Nanobody substitutions against the U-box domain of Arabidopsis protein 53

The surface this nanobody covers is made of two loops and part of a helix. One loop sets a pair of leucines beside a lysine and an aspartate, the other offers a proline and a valine, and the helix presents an arginine, a glutamate and a tryptophan. They belong to our target, the U-box domain of putative U-box domain-containing protein 53 from Arabidopsis thaliana. All the structures and outcomes here are computed rather than measured.

Target sequence: QPPSHFFCPLLKDVMKEPCIAADGYTYDRRAIEEWMENHRTSPVTNSPLQNVNLLPNHTLYAAIVEWRNRNQ

Starting nanobody: EVQLVESGGGLVQPGGSLTLSCAASGFSFEIFRMAWYRQAPGKKRELVAGISSSGNTEYMDSVKGRFTISRDNAKNSVYLQMNSLRAEDTAVYYCARTIGTPATGKLTIHWGQGTLVTVSS

Predicted starting complex, target first:
Amino acid sequence: QPPSHFFCPLLKDVMKEPCIAADGYTYDRRAIEEWMENHRTSPVTNSPLQNVNLLPNHTLYAAIVEWRNRNQ
Amino acid sequence: EVQLVESGGGLVQPGGSLTLSCAASGFSFEIFRMAWYRQAPGKKRELVAGISSSGNTEYMDSVKGRFTISRDNAKNSVYLQMNSLRAEDTAVYYCARTIGTPATGKLTIHWGQGTLVTVSS
Repeated sequence: QPPSHFFCPLLKDVMKEPCIAADGYTYDRRAIEEWMENHRTSPVTNSPLQNVNLLPNHTLYAAIVEWRNRNQ
Repeated sequence: EVQLVESGGGLVQPGGSLTLSCAASGFSFEIFRMAWYRQAPGKKRELVAGISSSGNTEYMDSVKGRFTISRDNAKNSVYLQMNSLRAEDTAVYYCARTIGTPATGKLTIHWGQGTLVTVSS
């Protein structure tokens, strides 16, 4: 049972590549990139995104990989 | 661009079986929920089955026990095994990629072009 903060808000599934968007929330990179092709609002708050930059969430990525390895 | 190409539709007798396939390209297939929808003449498009990236499945009530959705992430493909087919299963079947939107509670759906399944004597 994965921790809830490992789930991408857009996918409702564990992230493969967690990235922080301009709204401060973390999404799977591919999912938020697809979202931003057609939308400039936060998927979580519906407020405008200030920019389209994405920052890798390395700490969450490491936690997800550790969790996945324990649950194989 | 997102592309979803269905195949495997055709004419089949009641009680028969078909396997539908959907080849996906233009996106990171393995991270998205995929689904099959169908639309019978004069009716609204309806969810038949869905499968999450981790393999969790759901089915509409009328197909439970007869249909099985599956995915092969190595082949970027989604399948629908349809057994014990009935006349009411006649429809155009669409492969779909779905994305949830927590702010609105709605799905964003990318559709394939569809494949016709006809169940007739």

Numbering is sequential along each chain, with no antibody scheme. At the start, the binder's CDR1 loop lies against target L11, K16 and R30, and CDR2 hydrogen-bonds to target D13. CDR3 reaches target P9, L10, E34, W35 and P43 to N46. Each mutant is made from, and compared with, the best design so far, which we call the parent.

1. What's the verdict on S52Y? Prediction: neutral, with binding about unchanged. In CDR2, a serine that only grazes target D13 becomes a tyrosine resting against target K12 and D13. Binder S53 gains a hydrogen bond to target K16, but both it and binder S54 lose side-chain hydrogen bonds to target D13. The gains and losses may cancel, and the parent stays.

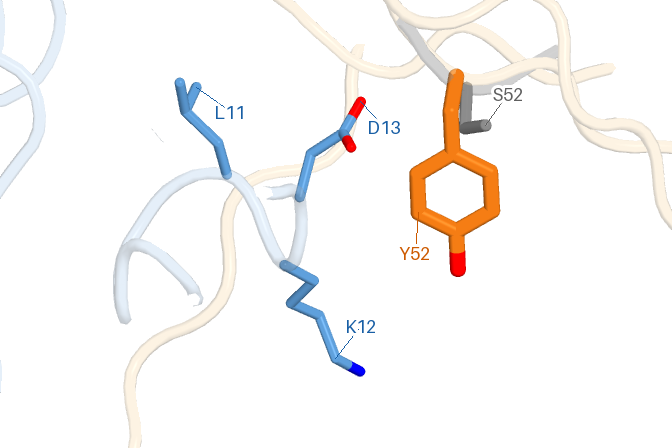
S52Y beside target L11, K12 and D13, with the old side chain in gray, the new one in orange and target residues in blue. The close-ups each come from a single predicted structure, whose polar contacts are dashed; the description keeps to bonds found in a majority of the models.

2. How does S28T look for binding? Prediction: probably poor. The CDR1 serine lies against target R30 and hydrogen-bonds to it. Threonine keeps the hydroxyl and adds a methyl group, but this mutant cannot be placed reliably on the target, so contacts offer no explanation. We keep the parent.

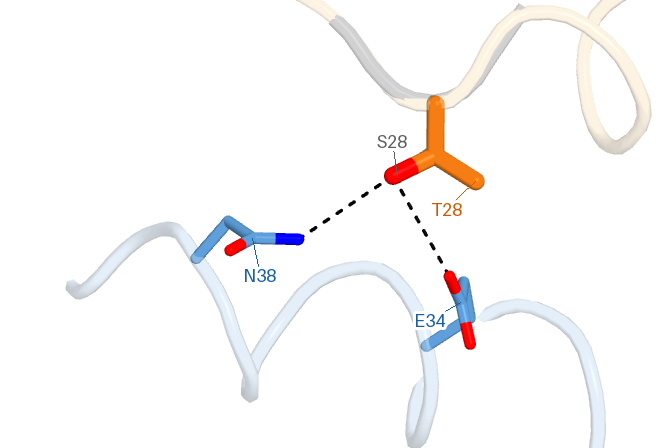
S28T with target E34 and N38, the old binder laid onto the new pose.

3. What happens to binding in the S28T+S52T+S53G mutant? Prediction: it goes up sharply, and this becomes the parent. Binder position 28 leaves target R30 and hydrogen-bonds to target E34 through both backbone and side chain. Binder T52 only brushes target K12 and D13, while G53 gives up the serine's side-chain bond to that aspartate and keeps the backbone one. Binder I99 also gains contact with target W35. A better fit against the helix may explain the gain, but we cannot credit any one substitution.

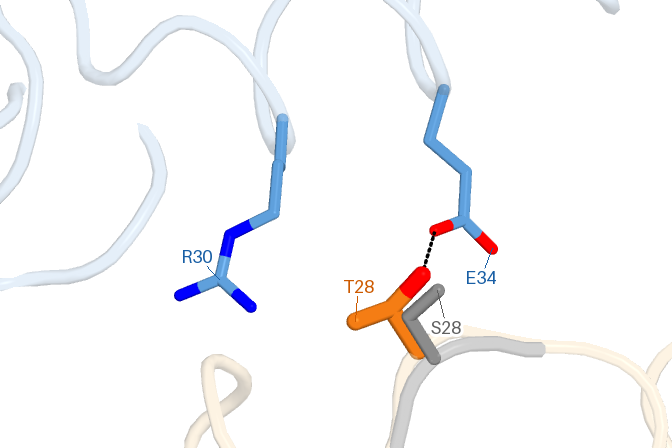
S28T in the triple mutant with target R30 and E34, the old binder laid onto the new pose.

4. What's the verdict on A103Q? Prediction: unfavourable, with weaker binding. This CDR3 alanine makes a backbone hydrogen bond with target P43 and nestles against target V44, T45 and N46. Glutamine barely reaches the valine. The pose shifts, and despite some new contacts, binder T28 loses its bonds to target E34 and binder E30 its salt bridge to target R30. The longer side chain probably does not fit, and alanine stays.

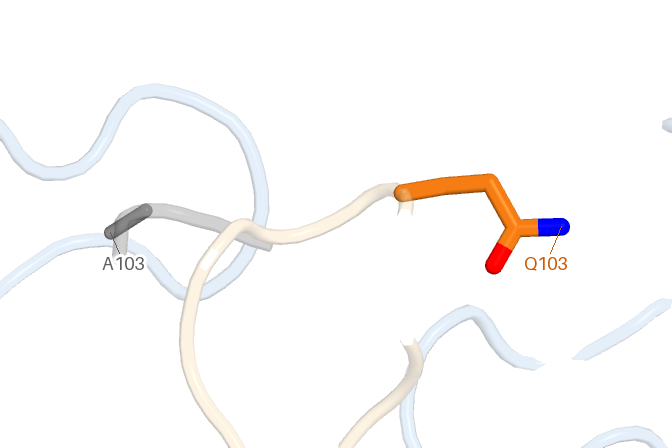
A103Q with the old binder laid onto the new pose and no target residue near enough to draw.

5. How does N56R look for binding? Prediction: poor; binding deteriorates. The CDR2 asparagine hardly meets target D13, whereas arginine forms a salt bridge with it and hydrogen-bonds to the backbone of target K12. Binder T52 gains a hydrogen bond to the aspartate too. These attractive contacts do not explain the loss, and the parent is kept.

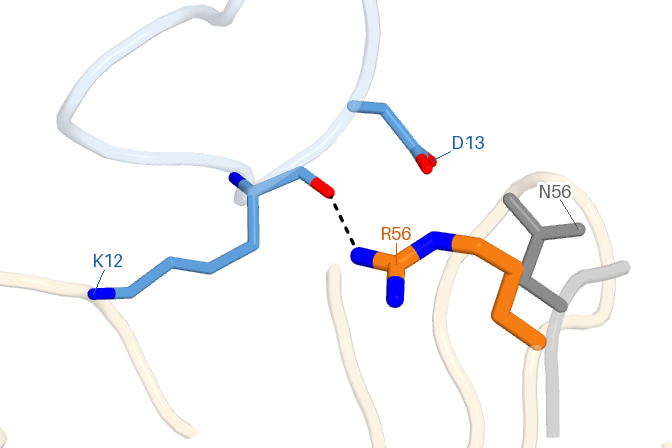
N56R beside target K12 and D13.

6. What happens to binding in the I99Y mutant? Prediction: it drops steeply. Both side chains at this CDR3 position lie against target L10 and W35. With tyrosine, however, binder T28 trades target E34 for target R30, and binder E30 loses its salt bridge. The larger ring may disturb how CDR1 sits on the helix. We keep isoleucine.

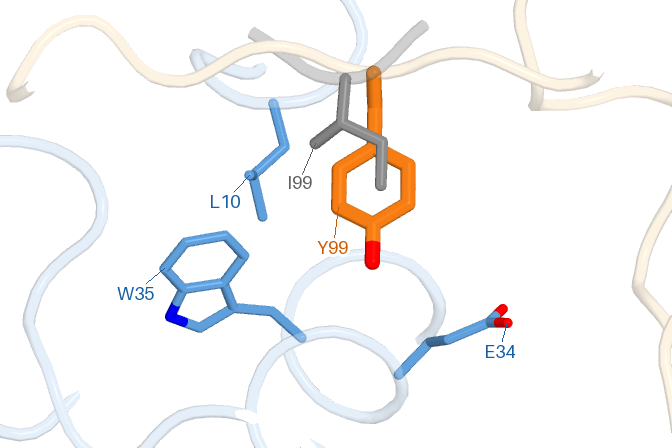
I99Y among target L10, E34 and W35.

7. What's the verdict on T52Y? Prediction: favourable; binding improves. Where threonine only skims target K12 and D13, tyrosine lays a broad side chain against them, and binder A103 gains a backbone hydrogen bond with target V44. Unlike in the first mutant, tyrosine costs its neighbours no hydrogen bonds, which may be why it now helps. This becomes the parent.

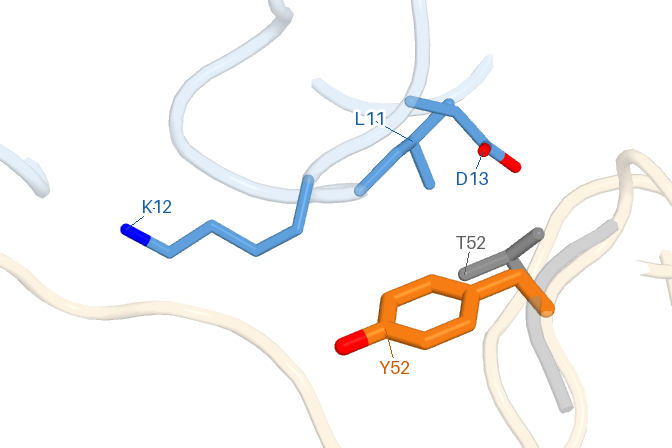
T52Y beside target L11, K12 and D13.

8. How does N56R look for binding on this parent? Prediction: promising; binding improves, and the arginine is carried forward. Asparagine has no stable contact here, while arginine again bonds to the backbone of target K12 and pairs its charge with target D13. Only binder position 52 distinguishes this mutant from the fifth. Perhaps the tyrosine steadies the loop so that the salt bridge pays off.

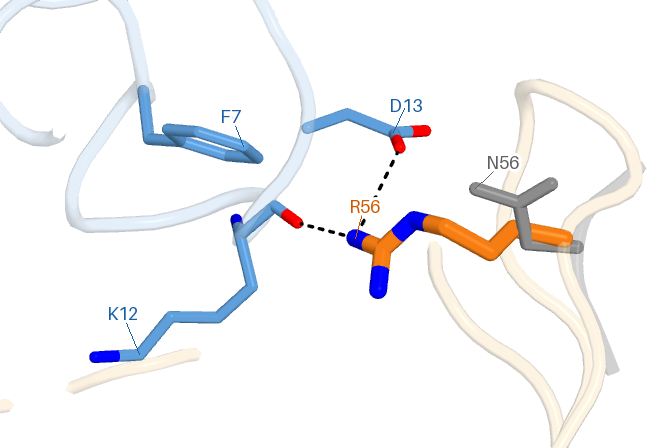
N56R with target F7, K12 and D13.

9. What happens to binding in the G53S+I99F+A103G mutant? Prediction: it falls a long way. Binder position 53 loses its backbone bond to target D13. Phenylalanine keeps target L10 and W35 and adds target E34, to which binder T28 no longer bonds. Binder G103 retains its backbone bonds and adds one to target N46, but lacks alanine's packing against that loop. We cannot apportion the blame, and none of the three is kept.

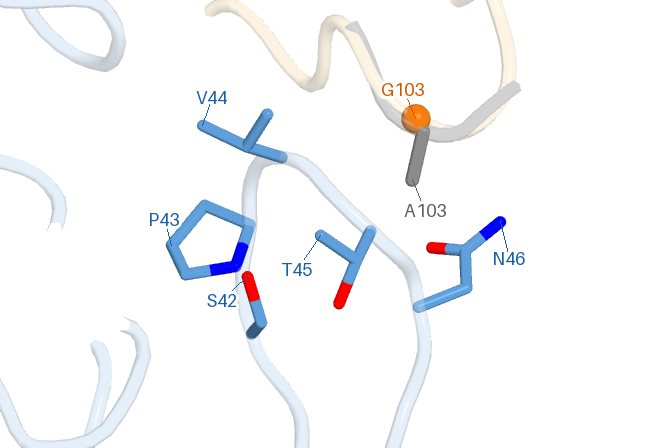
A103G in the triple mutant, along target S42 to N46.

10. What's the verdict on T28S+Y52T+G100I? Prediction: very unfavourable, with much weaker binding. Binder position 28 swaps its bonds to target E34 for contact with target R30, and position 52 loses the tyrosine's packing. In CDR3, I100 leans on target K12 and lacks glycine's backbone bond with target L10. Binder I99 also loses that leucine, and binder R56 its salt bridge. All three loops are disturbed, so no single cause stands out. The parent stays.

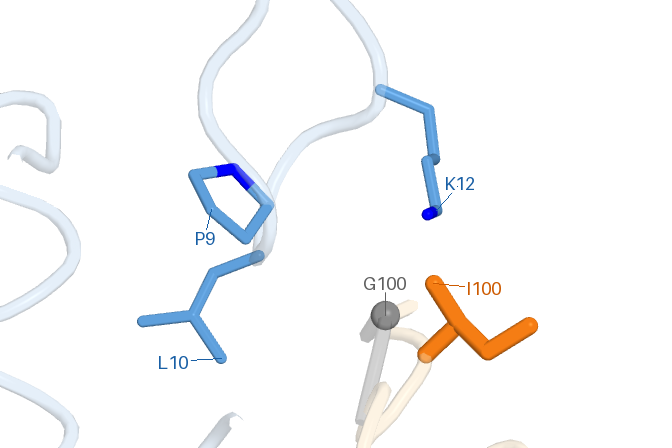
G100I in the triple mutant, beside target P9, L10 and K12.

11. How does T28K look for binding? Prediction: unremarkable, with binding about the same. Lysine keeps the backbone hydrogen bond to target E34 and rests against that glutamate in place of threonine's side-chain bond. This suggests that the hydroxyl is dispensable in this parent. With nothing gained, threonine remains.

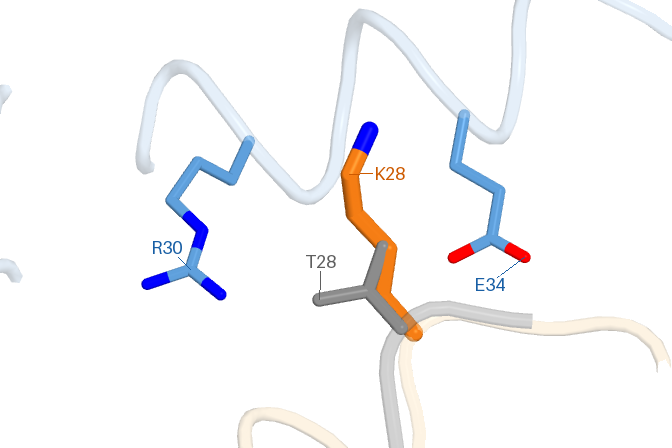
T28K near target R30 and E34.

12. What happens to binding in the G100K mutant? Prediction: it goes down. The backbone bond with target L10 gives way to one with target K12. Despite a new salt bridge from binder E30 to target K16, binder T28 loses its bonds to target E34, and binder Y52 its packing against target D13. Lysine and isoleucine both lose the leucine bond, suggesting that a large side chain prevents this close approach. Glycine stays.

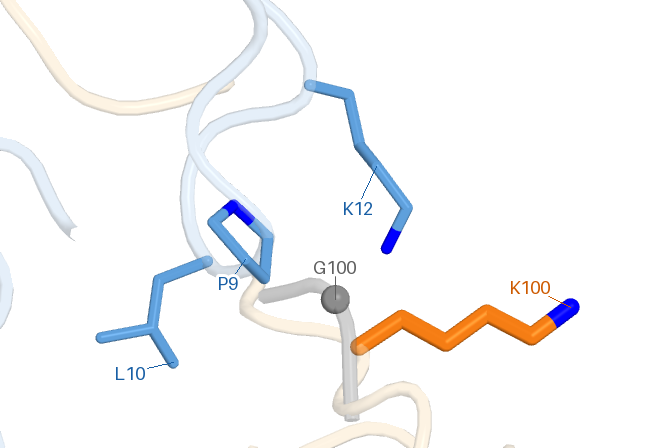
G100K beside target P9, L10 and K12.

13. What's the verdict on A103N? Prediction: strongly unfavourable, with far weaker binding. Alanine's backbone bonds and packing along target P43 to N46 vanish, and asparagine finds no lasting partner. Binder K106 reaches that loop instead, but binder T101 loses target W35 and binder P102 loses target V44. As with glutamine, a larger polar group seems not to fit, so we keep alanine.

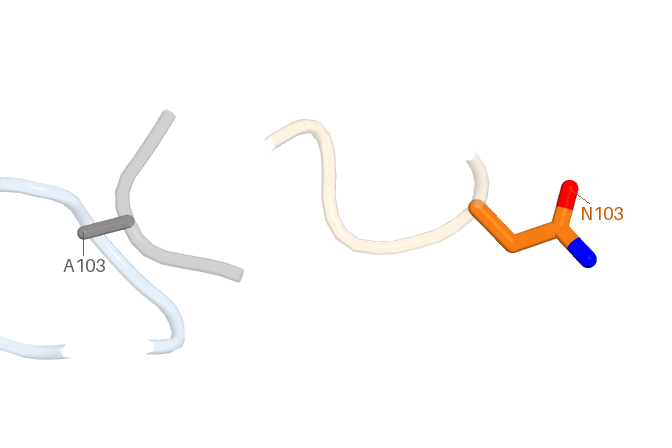
A103N with the old binder laid onto the new pose and no target residue near enough to draw.

14. How does I109T look for binding? Prediction: a little poorer; binding slips slightly. Neither side chain at this CDR3 position holds a stable contact with the target, so the interface does not explain the change. The parent is kept.

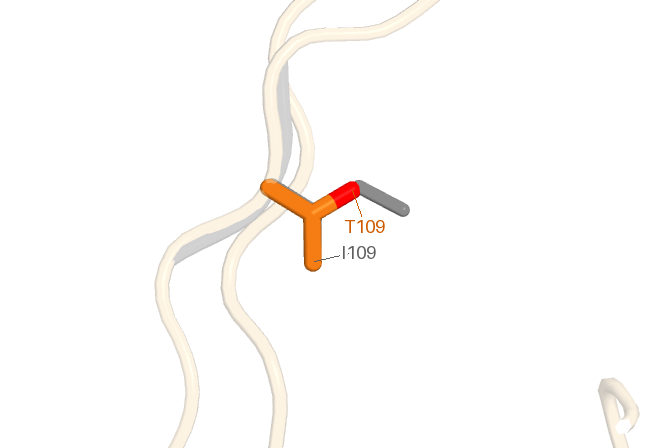
I109T, with no target residue near enough to draw.

15. What happens to binding in the P102M mutant? Prediction: it goes down sharply. The CDR3 proline touches both target loops, at P9 and V44. Methionine keeps the valine and adds a backbone bond with target P43, but loses target P9. Binder T28 also loses its bonds to target E34, and binder Y52 its packing against target D13. Proline's rigid ring may hold CDR3 in shape, and it stays.

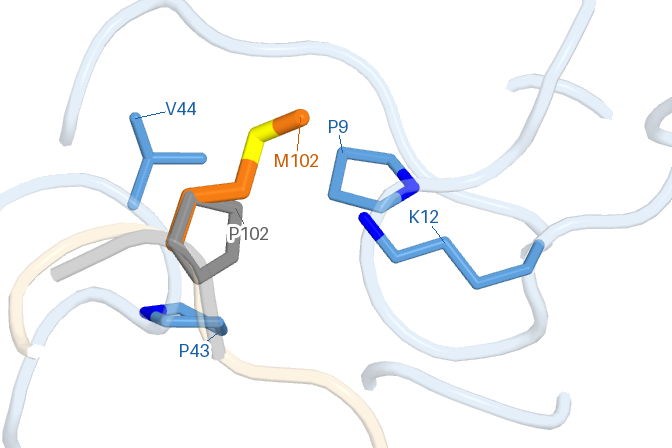
P102M among target P9, K12, P43 and V44.

The best design is therefore the eighth mutant. It carries S28T+S52Y+S53G+N56R relative to the start and is predicted to bind far better, with a confidently modelled interface.

Final nanobody: EVQLVESGGGLVQPGGSLTLSCAASGFTFEIFRMAWYRQAPGKKRELVAGIYGSGRTEYMDSVKGRFTISRDNAKNSVYLQMNSLRAEDTAVYYCARTIGTPATGKLTIHWGQGTLVTVSS

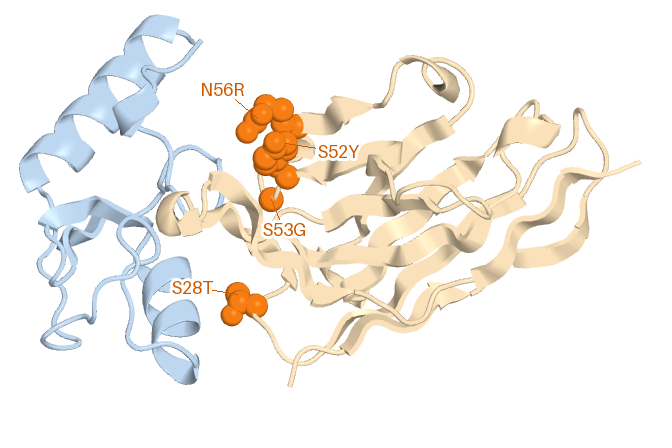
The whole final complex, with the target in pale blue, the binder in pale orange and the side chains that differ from the start as orange spheres.

So what does this target want from a binder? In CDR3, the predictions favour compact residues that let the backbones meet. Binder I99 covers target L10 and W35, G100 bonds to that leucine's backbone, P102 spans the two target loops, and A103 fits along target P43 to N46. They disfavour tyrosine at 99, lysine at 100, methionine at 102 and amide side chains at 103. Binder F99, I100 and G103 also appear in poor mutants, though only alongside other substitutions.

Around target K12 and D13, the predictions favour an aromatic Y52 and a positive R56 on the binder, supported by hydrogen bonds from G53 and S54. The arginine helps only with the tyrosine present. On the helix, they favour a backbone bond from binder position 28 to target E34, with threonine or lysine serving about equally. Nearby, the best model has hydrophobic I31 and F32 covering target L11, and salt bridges from binder E30 and R97 to target R30 and E34 respectively, although no mutant tests those four binder residues directly. Throughout, the predictions argue against gaining a local contact at the expense of those made by the other loops.